# Side-chain chemistry at an antibody interface with a UrcA family protein

The helical site on this UrcA family protein from Acetobacteraceae mixes aliphatic and aromatic side chains with charged and polar ones. An antibody Fv must cover the nonpolar surface without leaving the neighboring polar groups buried and unpaired. All structures and outcomes here are computed predictions, not laboratory measurements.

Target: MRLPAILLPALLAVAPAAHAQVDASADATVTGGSVPCSELNNRAMEATLVIRQHASVLSPGIDQDSRVQGIVTLGWLDQWAGRLRGMLDVAESIACFDDGDIETYRRALAMATRVANTAREELLRPSRAAAQQQPPRRRY

Starting Fv: VH: QVQLQQSGAELSKPGASVKMSCKASGYNFQDYRMHWIKQRPGQGLEWIGYIFVPAGKTEYNQNFKDKATLTADKSSSTAYMELSSLTSEDSAVYYCARLLVLSQYWGQGTTLTVSS VL: DIQLTQSPSSLAVSAGDNVTMSCKSSQSLFDNFFGGNDLAWYQQKPGQSPKLLIYWASKRASGVPDRFTGSGSGTDFTLTISRVQVEDLAIYYCHQGEEPLTFGGGTKLEIK

In silico complex, binder last:
């Protein structure tokens, strides 16, 4: 997977006193001025972008000379994927996101899963060639 | 509260180097790219590059590859930019920014004046 | 590289006027992953850092008055300011987020 992840949205600090938006998946009386749906969507979008950033570090493959950094980055990727999954569970239960947003966030989780599984396999492989011969790094 | 606090104004001579800082607070520094942007007096905005603290990943605008060096110190949540071989064309305000689609946070800018 | 061309470079209007400014991109800004056009509009008042007004071409950032309207898609984008007020004196930049990140040259708005 290749990420041209150039623009990075922010979340948190911009949600003072914002009016809630009513979308097709939310009851107007539930969301009339309420923070939950628009704030939850903002946080899901942020999580998606943070996931893409950590994934971009791992997707070229893990350098055997910096395996500790690979482990740390995998940890952050897994943590943010868990956060996004939790947000989707909440959003589904309260009918917050429209179908397009849900599909975008599920696509992000699928990417995170693929990148994380590949990284785990590389980190846990028991029989590697000696450090003098590593697989060629490639861009896809 | 997200804040980006930049170091103070710099006065430098041609040929010298300068290193300026951007201290981030209110968020997890390692989760977000830190961008640097140049603005010469009366001119528009130019993207210099970014650093993403995990693995020290950097990307540079080609026009700045031989001019700017981006580093970061995770323990102090501080990003740094060093400009080398200064000329009068480097006189500008330099911003650090956490650029996000939904909202963006900009430092207050560091003014660099290069005079002979 | 994606070039952004803004027009006009400057304009002067009276308070209460409506203004429109243009940003044209050398390539489509549609982002297939997010399903939207990755074009932002910034306001920079004298002596200040840029402030985000519009993202995804048409979505207003938090706290931005509804008299600021972004529109357009693909390569052609427009910022409209209705009932311009004195505090809108600024330079307005469009911005696209694909590497290398680029900004338009700016449109300077002066209020008579």
């Amino acid at each position: 997977m290749r990420l041209p992840a150039i623009l990075l949205p922010a979340l948190l600090a911009v949600a003072p006193a914002a009016h809630a938006q009513v979308d097709a998946s939310a009851d107007a009386t539930v969301t009339g001025g309420s923070v939950p749906c628009s704030e939850l969507n903002n946080r899901a979008m942020e999580a998606t972008l943070v996931i893409r950033q950590h994934a971009s570090v791992l997707s070229p493959g893990i350098d055997q000379d910096s395996r500790v950094q690979g482990i740390v980055t995998l940890g952050w990727l897994d943590q943010w994927a868990g956060r996004l999954r939790g947000m989707l569970d909440v959003a589904e239960s309260i009918a917050c996101f429209d179908d397009g947003d849900i599909e975008t966030y599920r696509r992000a989780l699928a990417m995170a899963t693929r990148v994380a599984n590949t990284a785990r396999e590389e980190l846990l492989r028991p029989s590697r060639a000696a450090a003098q011969q590593q697989p060629p790094r490639r861009r896809y | 509260q997200v804040q980006l606090q930049q170091s103070g104004a710099e006065l430098s001579k041609p040929g010298a180097s300068v290193k300026m800082s951007c201290k981030a607070s209110g968020y997890n520094f390692q989760d977000y790219r830190m961008h640097w942007i140049k603005q010469r007096p009366g001119q528009g905005l130019e993207w210099i590059g970014y650093i993403f603290v995990p693995a020290g990943k950097t990307e540079y605008n080609q026009n700045f590859k031989d001019k700017a060096t981006l580093t970061a110190d995770k323990s102090s949540s501080t990003a740094y930019m060093e400009l080398s071989s200064l000329t009068s064309e480097d006189s500008a305000v330099y911003y650090c920014a956490r650029l996000l689609v939904l909202s963006q946070y900009w430092g207050q800018g560091t003014t660099l004046t290069v005079s002979s | 590289d994606i070039q952004l061309t803004q027009s006009p470079s400057s304009l002067a209007v009276s308070a209460g006027d409506n203004v429109t400014m243009s940003c044209k991109s050398s390539q489509s800004l549609f982002d297939n992953f997010f399903g939207g056009n990755d074009l932002a509009w910034y306001q920079q008042k004298p002596g200040q850092s840029p402030k985000l007004l519009i993202y995804w071409a048409s979505k207003r950032a938090s706290g931005v008055p509804d008299r600021f309207t972004g529109s357009g898609s693909g390569t052609d984008f427009t910022l409209t300011i209705s009932r311009v007020q004195v505090e809108d004196l600024a330079i307005y930049y469009c911005h696209q987020g694909e590497e290398p990140l680029t900004f338009g040259g700016g449109t300077k708005l002066e209020i008579k």

Numbering is sequential along each chain. Antibody residues are marked heavy or light, and unmarked residues belong to the target. Each variant is compared with the template, the best design up to that point.

## Heavy-chain loops and light CDR1

Heavy R33K, K57L and S103A with light F33R are predicted to destabilize the complex strongly. In the template, heavy R33 contacts Q53, heavy K57 hydrogen-bonds to S56, and light F33 lies against T48, R52, T104, R107 and A108. The variant has no reliable pose, but a new arginine between R52 and R107 plausibly brings repulsion.

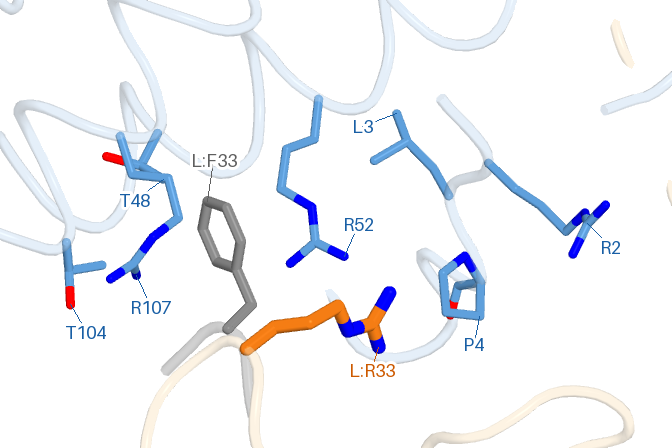
Light F33R near R52, T104 and R107, with the variant overlaid on the template pose (old side chain gray, new orange, target blue). Here and below, any dashes link polar atoms that lie close in one sampled model; the description keeps to bonds found in a majority of the models.

Heavy F52I, L100M and L102I with light L101V are computed to be highly unfavorable. Heavy F52 originally covers Q53, H54 and V57, and heavy L102 meets N42 and M45. All the replacements are hydrophobic, so shape may matter, but no dependable pose identifies the cause.

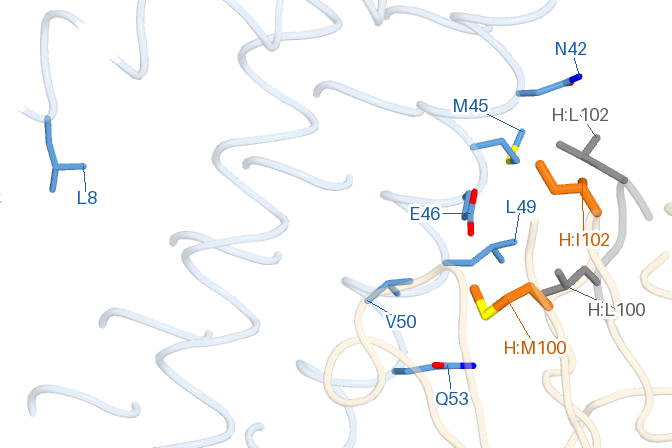
Heavy L102I and L100M near M45, E46 and L49.

Heavy L102I with light D38N, E98R and E99I is predicted to be tolerated, with essentially no net change. The isoleucine keeps N42 and M45 and adds E46, while the light-chain positions make no lasting target contact. The pose shifts, separating heavy Q30 from W76 and light F33 from T48.

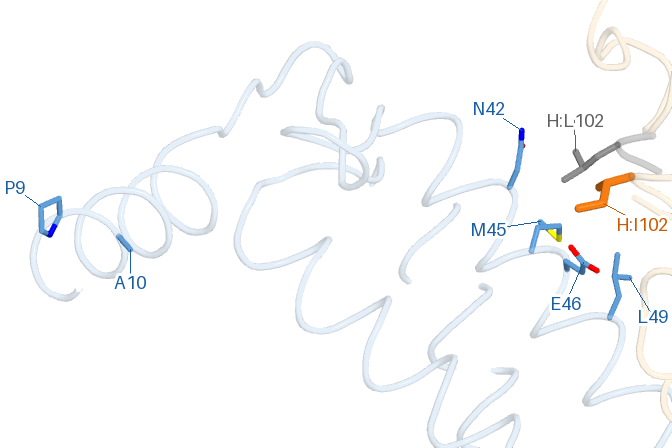
Heavy L102I near N42, M45 and E46.

Heavy N28T, G56L and L102I with light D38N are predicted to stabilize the complex greatly, and become the template. Heavy I102 again adds E46, and a shifted pose brings heavy P54 and K74 against W76. The other mutated residues have no persistent contact. Because the preceding neutral variant shares heavy L102I and light D38N, heavy N28T and G56L may help indirectly, although the absence of light E98R and E99I could also matter.

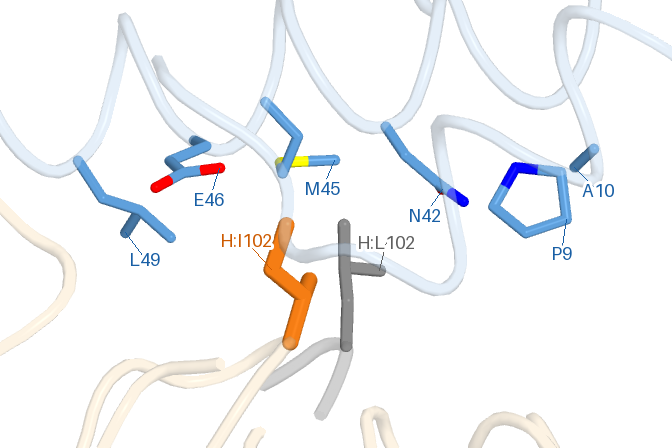
Heavy L102I beside N42, M45, E46 and L49.

Heavy L100W with light F33T and F34W is predicted to be severely damaging. In the template, heavy L100 rests on E46 and L49, and light F34 fits among M45, T48, L49, R52 and T104. No credible pose emerges. The tryptophans may crowd this surface, while threonine cannot match the reach of light F33.

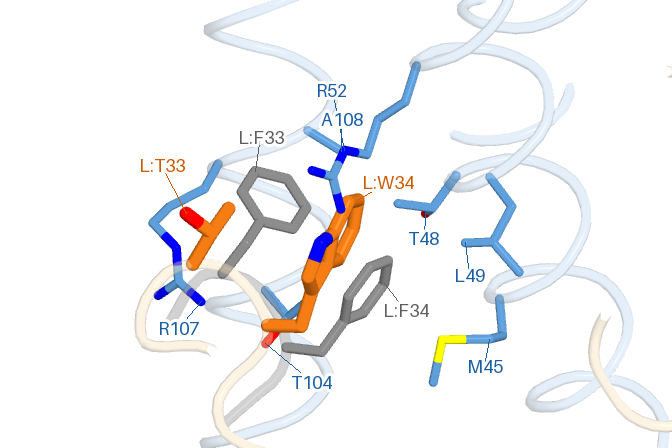
Light F34W and F33T near M45, L49, R52 and R107, overlaid on the template pose.

## The W76 and W80 patch

Heavy D31V and P54A with light K59T are computed to be favorable and are carried forward. Heavy D31 hydrogen-bonds to H54 and W80, whereas valine packs against both W76 and W80, perhaps sparing the cost of burying a carboxylate. Heavy A54 keeps the proline's contact with W76 and gains a backbone hydrogen bond to T73. Heavy A55 and L56 also reach V57 and Q69, respectively, while light T59 stays off the target.

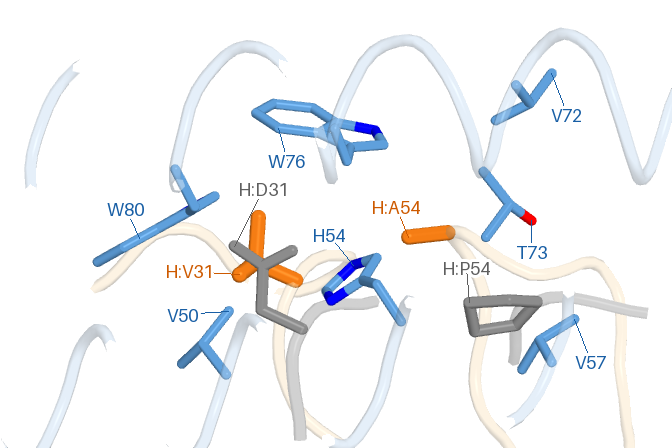
Heavy D31V and P54A near H54, T73, W76 and W80.

Heavy V31L, Y32S and A54Q are predicted to destabilize the complex markedly, and the pose becomes uncertain. Serine lacks the ring with which heavy Y32 covers V50 and the reach that lets it hydrogen-bond to E46. The other two mutations may add too much bulk beside W76.

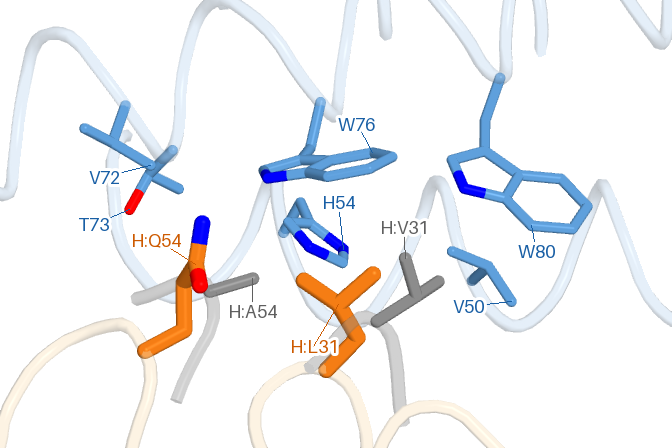
Heavy A54Q and V31L near T73, W76 and W80.

## The helix from N42 to V57

Heavy T28N, R33F and F52L with light N32D are computed to be unfavorable. Heavy F33 still meets Q53, but cannot make the hydrogen bond that heavy R33 forms with S56 in this template. Heavy L52 loses Q53, heavy N28 retains W76, and light D32 only grazes R107. The pose shifts, breaking backbone hydrogen bonds from heavy A54 and A55 to T73 and Q69.

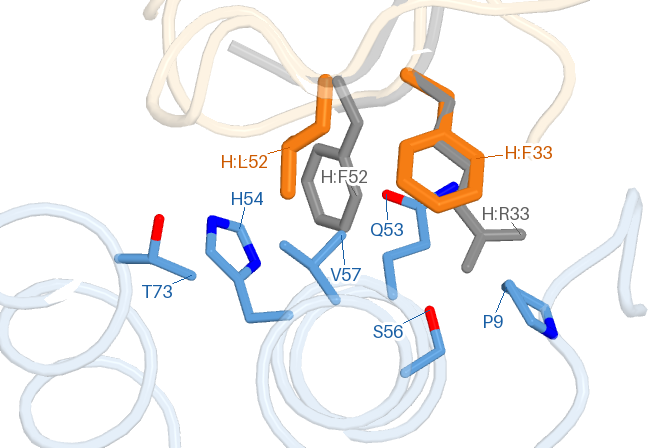
Heavy F52L and R33F near Q53, H54, S56 and V57, with the template overlaid on the new pose.

A large predicted destabilization follows heavy V31L, R33L and L100R. Leucine cannot reproduce the bond from heavy R33 to S56, and arginine puts charge where heavy L100 covers E46 and L49. A salt bridge to E46 is conceivable, but no reliable pose supports one.

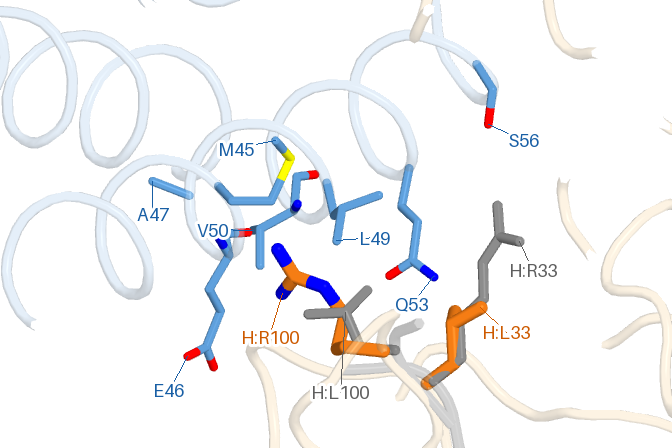
Heavy L100R and R33L near E46, L49, Q53 and S56, overlaid on the template pose.

Heavy V31T, R33P and I102D are predicted to be very damaging. Heavy T31 keeps both tryptophans and hydrogen-bonds to H54 and W80, while heavy P33 loses S56. Heavy D102 bonds to N42 and forms a salt bridge with R43, but leaves M45 and E46 and approaches the like-charged E39. In the shifted pose, heavy Y32 also loses its bond to E46. The new polar contacts apparently fail to repay these losses.

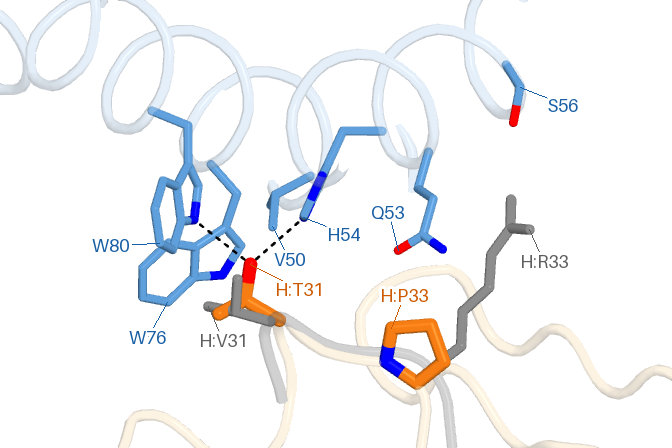
Heavy V31T and R33P near Q53, H54, W76 and W80.

Heavy Y32F, R33E and L100W are computed to be strongly unfavorable, leaving no well-defined pose. Phenylalanine lacks the tyrosine hydroxyl, the likely partner of E46. Glutamate reverses the charge beside Q53, and tryptophan may be too large for the surface at L49.

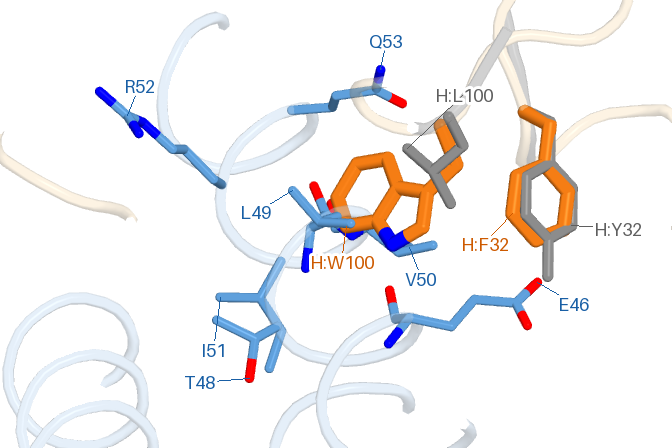
Heavy L100W and Y32F near E46, L49 and V50, overlaid on the template pose.

Heavy Y32D, R33L and F52L are predicted to destabilize the complex substantially. Heavy D32 gives up E46 and V50 and only brushes Q53, while heavy L33 loses S56 and heavy L52 loses Q53. The pose moves so that heavy I102 and S103 hydrogen-bond to E46, which seems a poor substitute for the tyrosine.

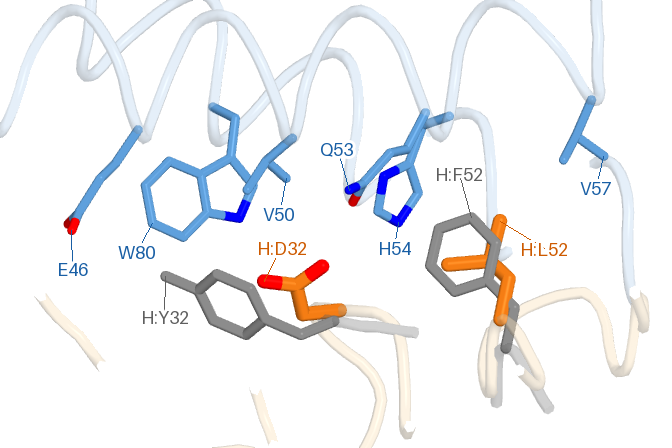
Heavy F52L and Y32D near E46, V50, H54 and V57.

## Heavy CDR2 and the flanking contacts

Heavy F52L and Q104A with light L101S are predicted to be advantageous and form the next template. Leucine only skims Q53, H54 and V57, where phenylalanine packs, and the other two positions have no stable contact. Heavy CDR2 loses its backbone bonds to T73 and Q69. However, heavy Q30 gains a hydrogen bond to W76, heavy V31 reaches V50, and heavy I102 reaches L49. The smaller side chain may let neighboring loops settle, though its two earlier appearances in unfavorable combinations caution against crediting it alone.

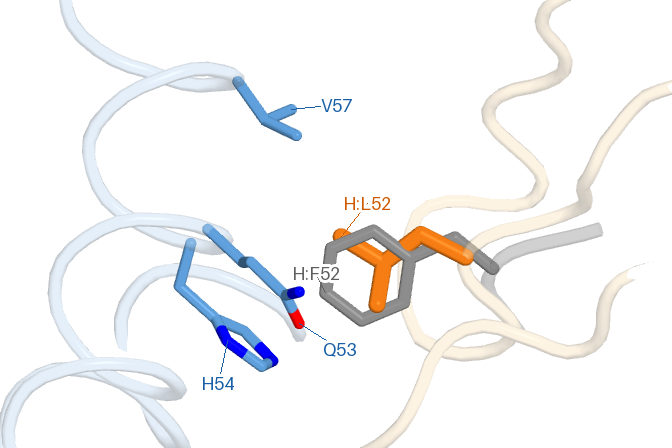
Heavy F52L beside Q53, H54 and V57.

Heavy T28N, V31D, A54P and I102L, all reversions to starting residues, are computed to be unfavorable. Heavy N28 leaves W76, and heavy D31 trades V50 and W76 for a salt bridge with R83. Heavy P54 packs against H54 and W76, while heavy L102 exchanges L49 for N42. Reduced nonpolar coverage and the broken bond from heavy Q30 to W76 may explain the result.

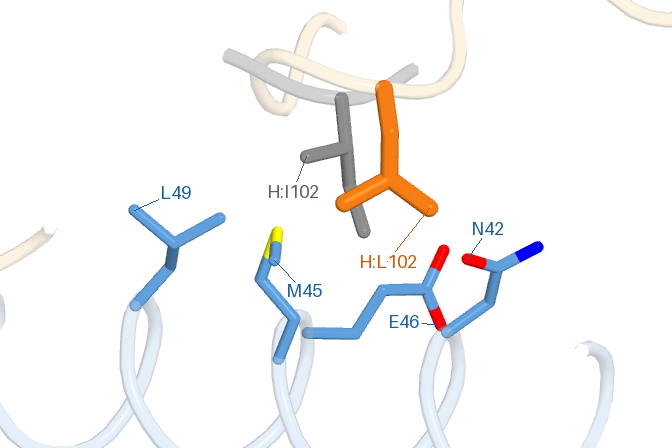
Heavy I102L near N42, M45, E46 and L49.

Heavy V31K, L52R and L100M are predicted to be highly damaging, with no trustworthy pose. Long cationic side chains probably fit poorly where heavy V31 meets V50, W76 and W80 and heavy L52 borders V57. Methionine may also cover E46 and L49 less snugly than leucine.

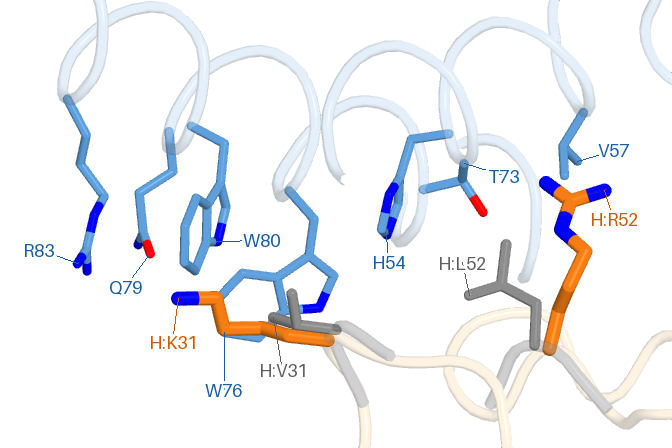
Heavy V31K and L52R near H54, V57, W76 and W80, overlaid on the template pose.

Heavy T28S and Y32W with light D31K are computed to be very unfavorable. In the template, heavy T28 touches W76, heavy Y32 bonds to E46, and light D31 forms a salt bridge with R52. The variant's pose is unresolved, but lysine would likely repel R52, and tryptophan may not fit the tyrosine's place.

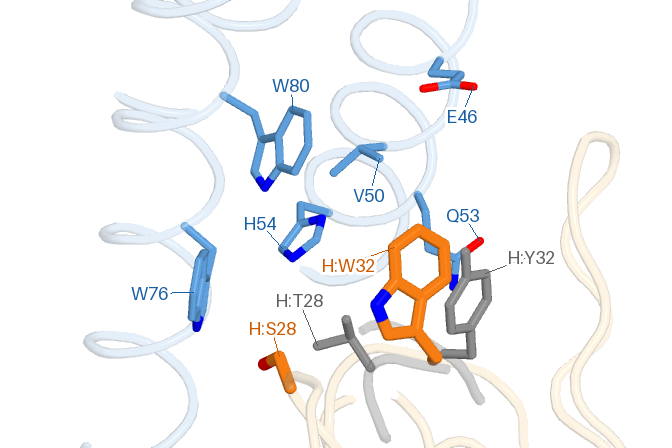
Heavy Y32W and T28S near E46, V50 and W76.

## The whole interface

The best design carries heavy N28T, D31V, F52L, P54A, G56L, L102I and Q104A, with light D38N, K59T and L101S. Its interface is confidently modelled, and its complex is predicted to be far more stable than the starting one.

Best design: VH: QVQLQQSGAELSKPGASVKMSCKASGYTFQVYRMHWIKQRPGQGLEWIGYILVAALKTEYNQNFKDKATLTADKSSSTAYMELSSLTSEDSAVYYCARLLVISAYWGQGTTLTVSS VL: DIQLTQSPSSLAVSAGDNVTMSCKSSQSLFDNFFGGNNLAWYQQKPGQSPKLLIYWASTRASGVPDRFTGSGSGTDFTLTISRVQVEDLAIYYCHQGEEPSTFGGGTKLEIK

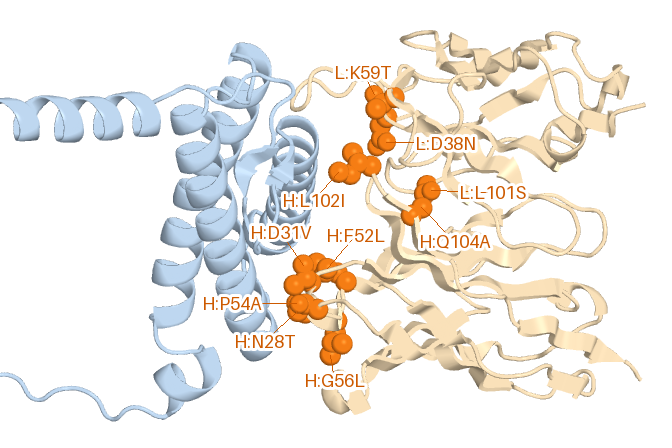
The final complex, with the target pale blue, the Fv pale orange and side chains that differ from the start as orange spheres.

Because mutations always come in groups, preferences at single positions are inferences. The predictions favor compact side chains around W76 and W80, namely heavy T28, V31 and A54, with heavy Q30 hydrogen-bonding to W76. They favor aliphatic heavy L100, V101 and I102 over the M45 and L49 surface, and aromatic light F33 and F34 over the patch running from T48 to M111. Target charges are best met by specific partners: heavy Y32 and R98 for E46, and light D31 for R52. Heavy R33 is worth keeping against Q53.

Every variant replacing heavy Y32, R33 or L100, or light F33 or F34, is computed to be unfavorable. The predictions also argue against long or charged residues at heavy 31, an acid at heavy 102, and added positive charge near R52 and R107.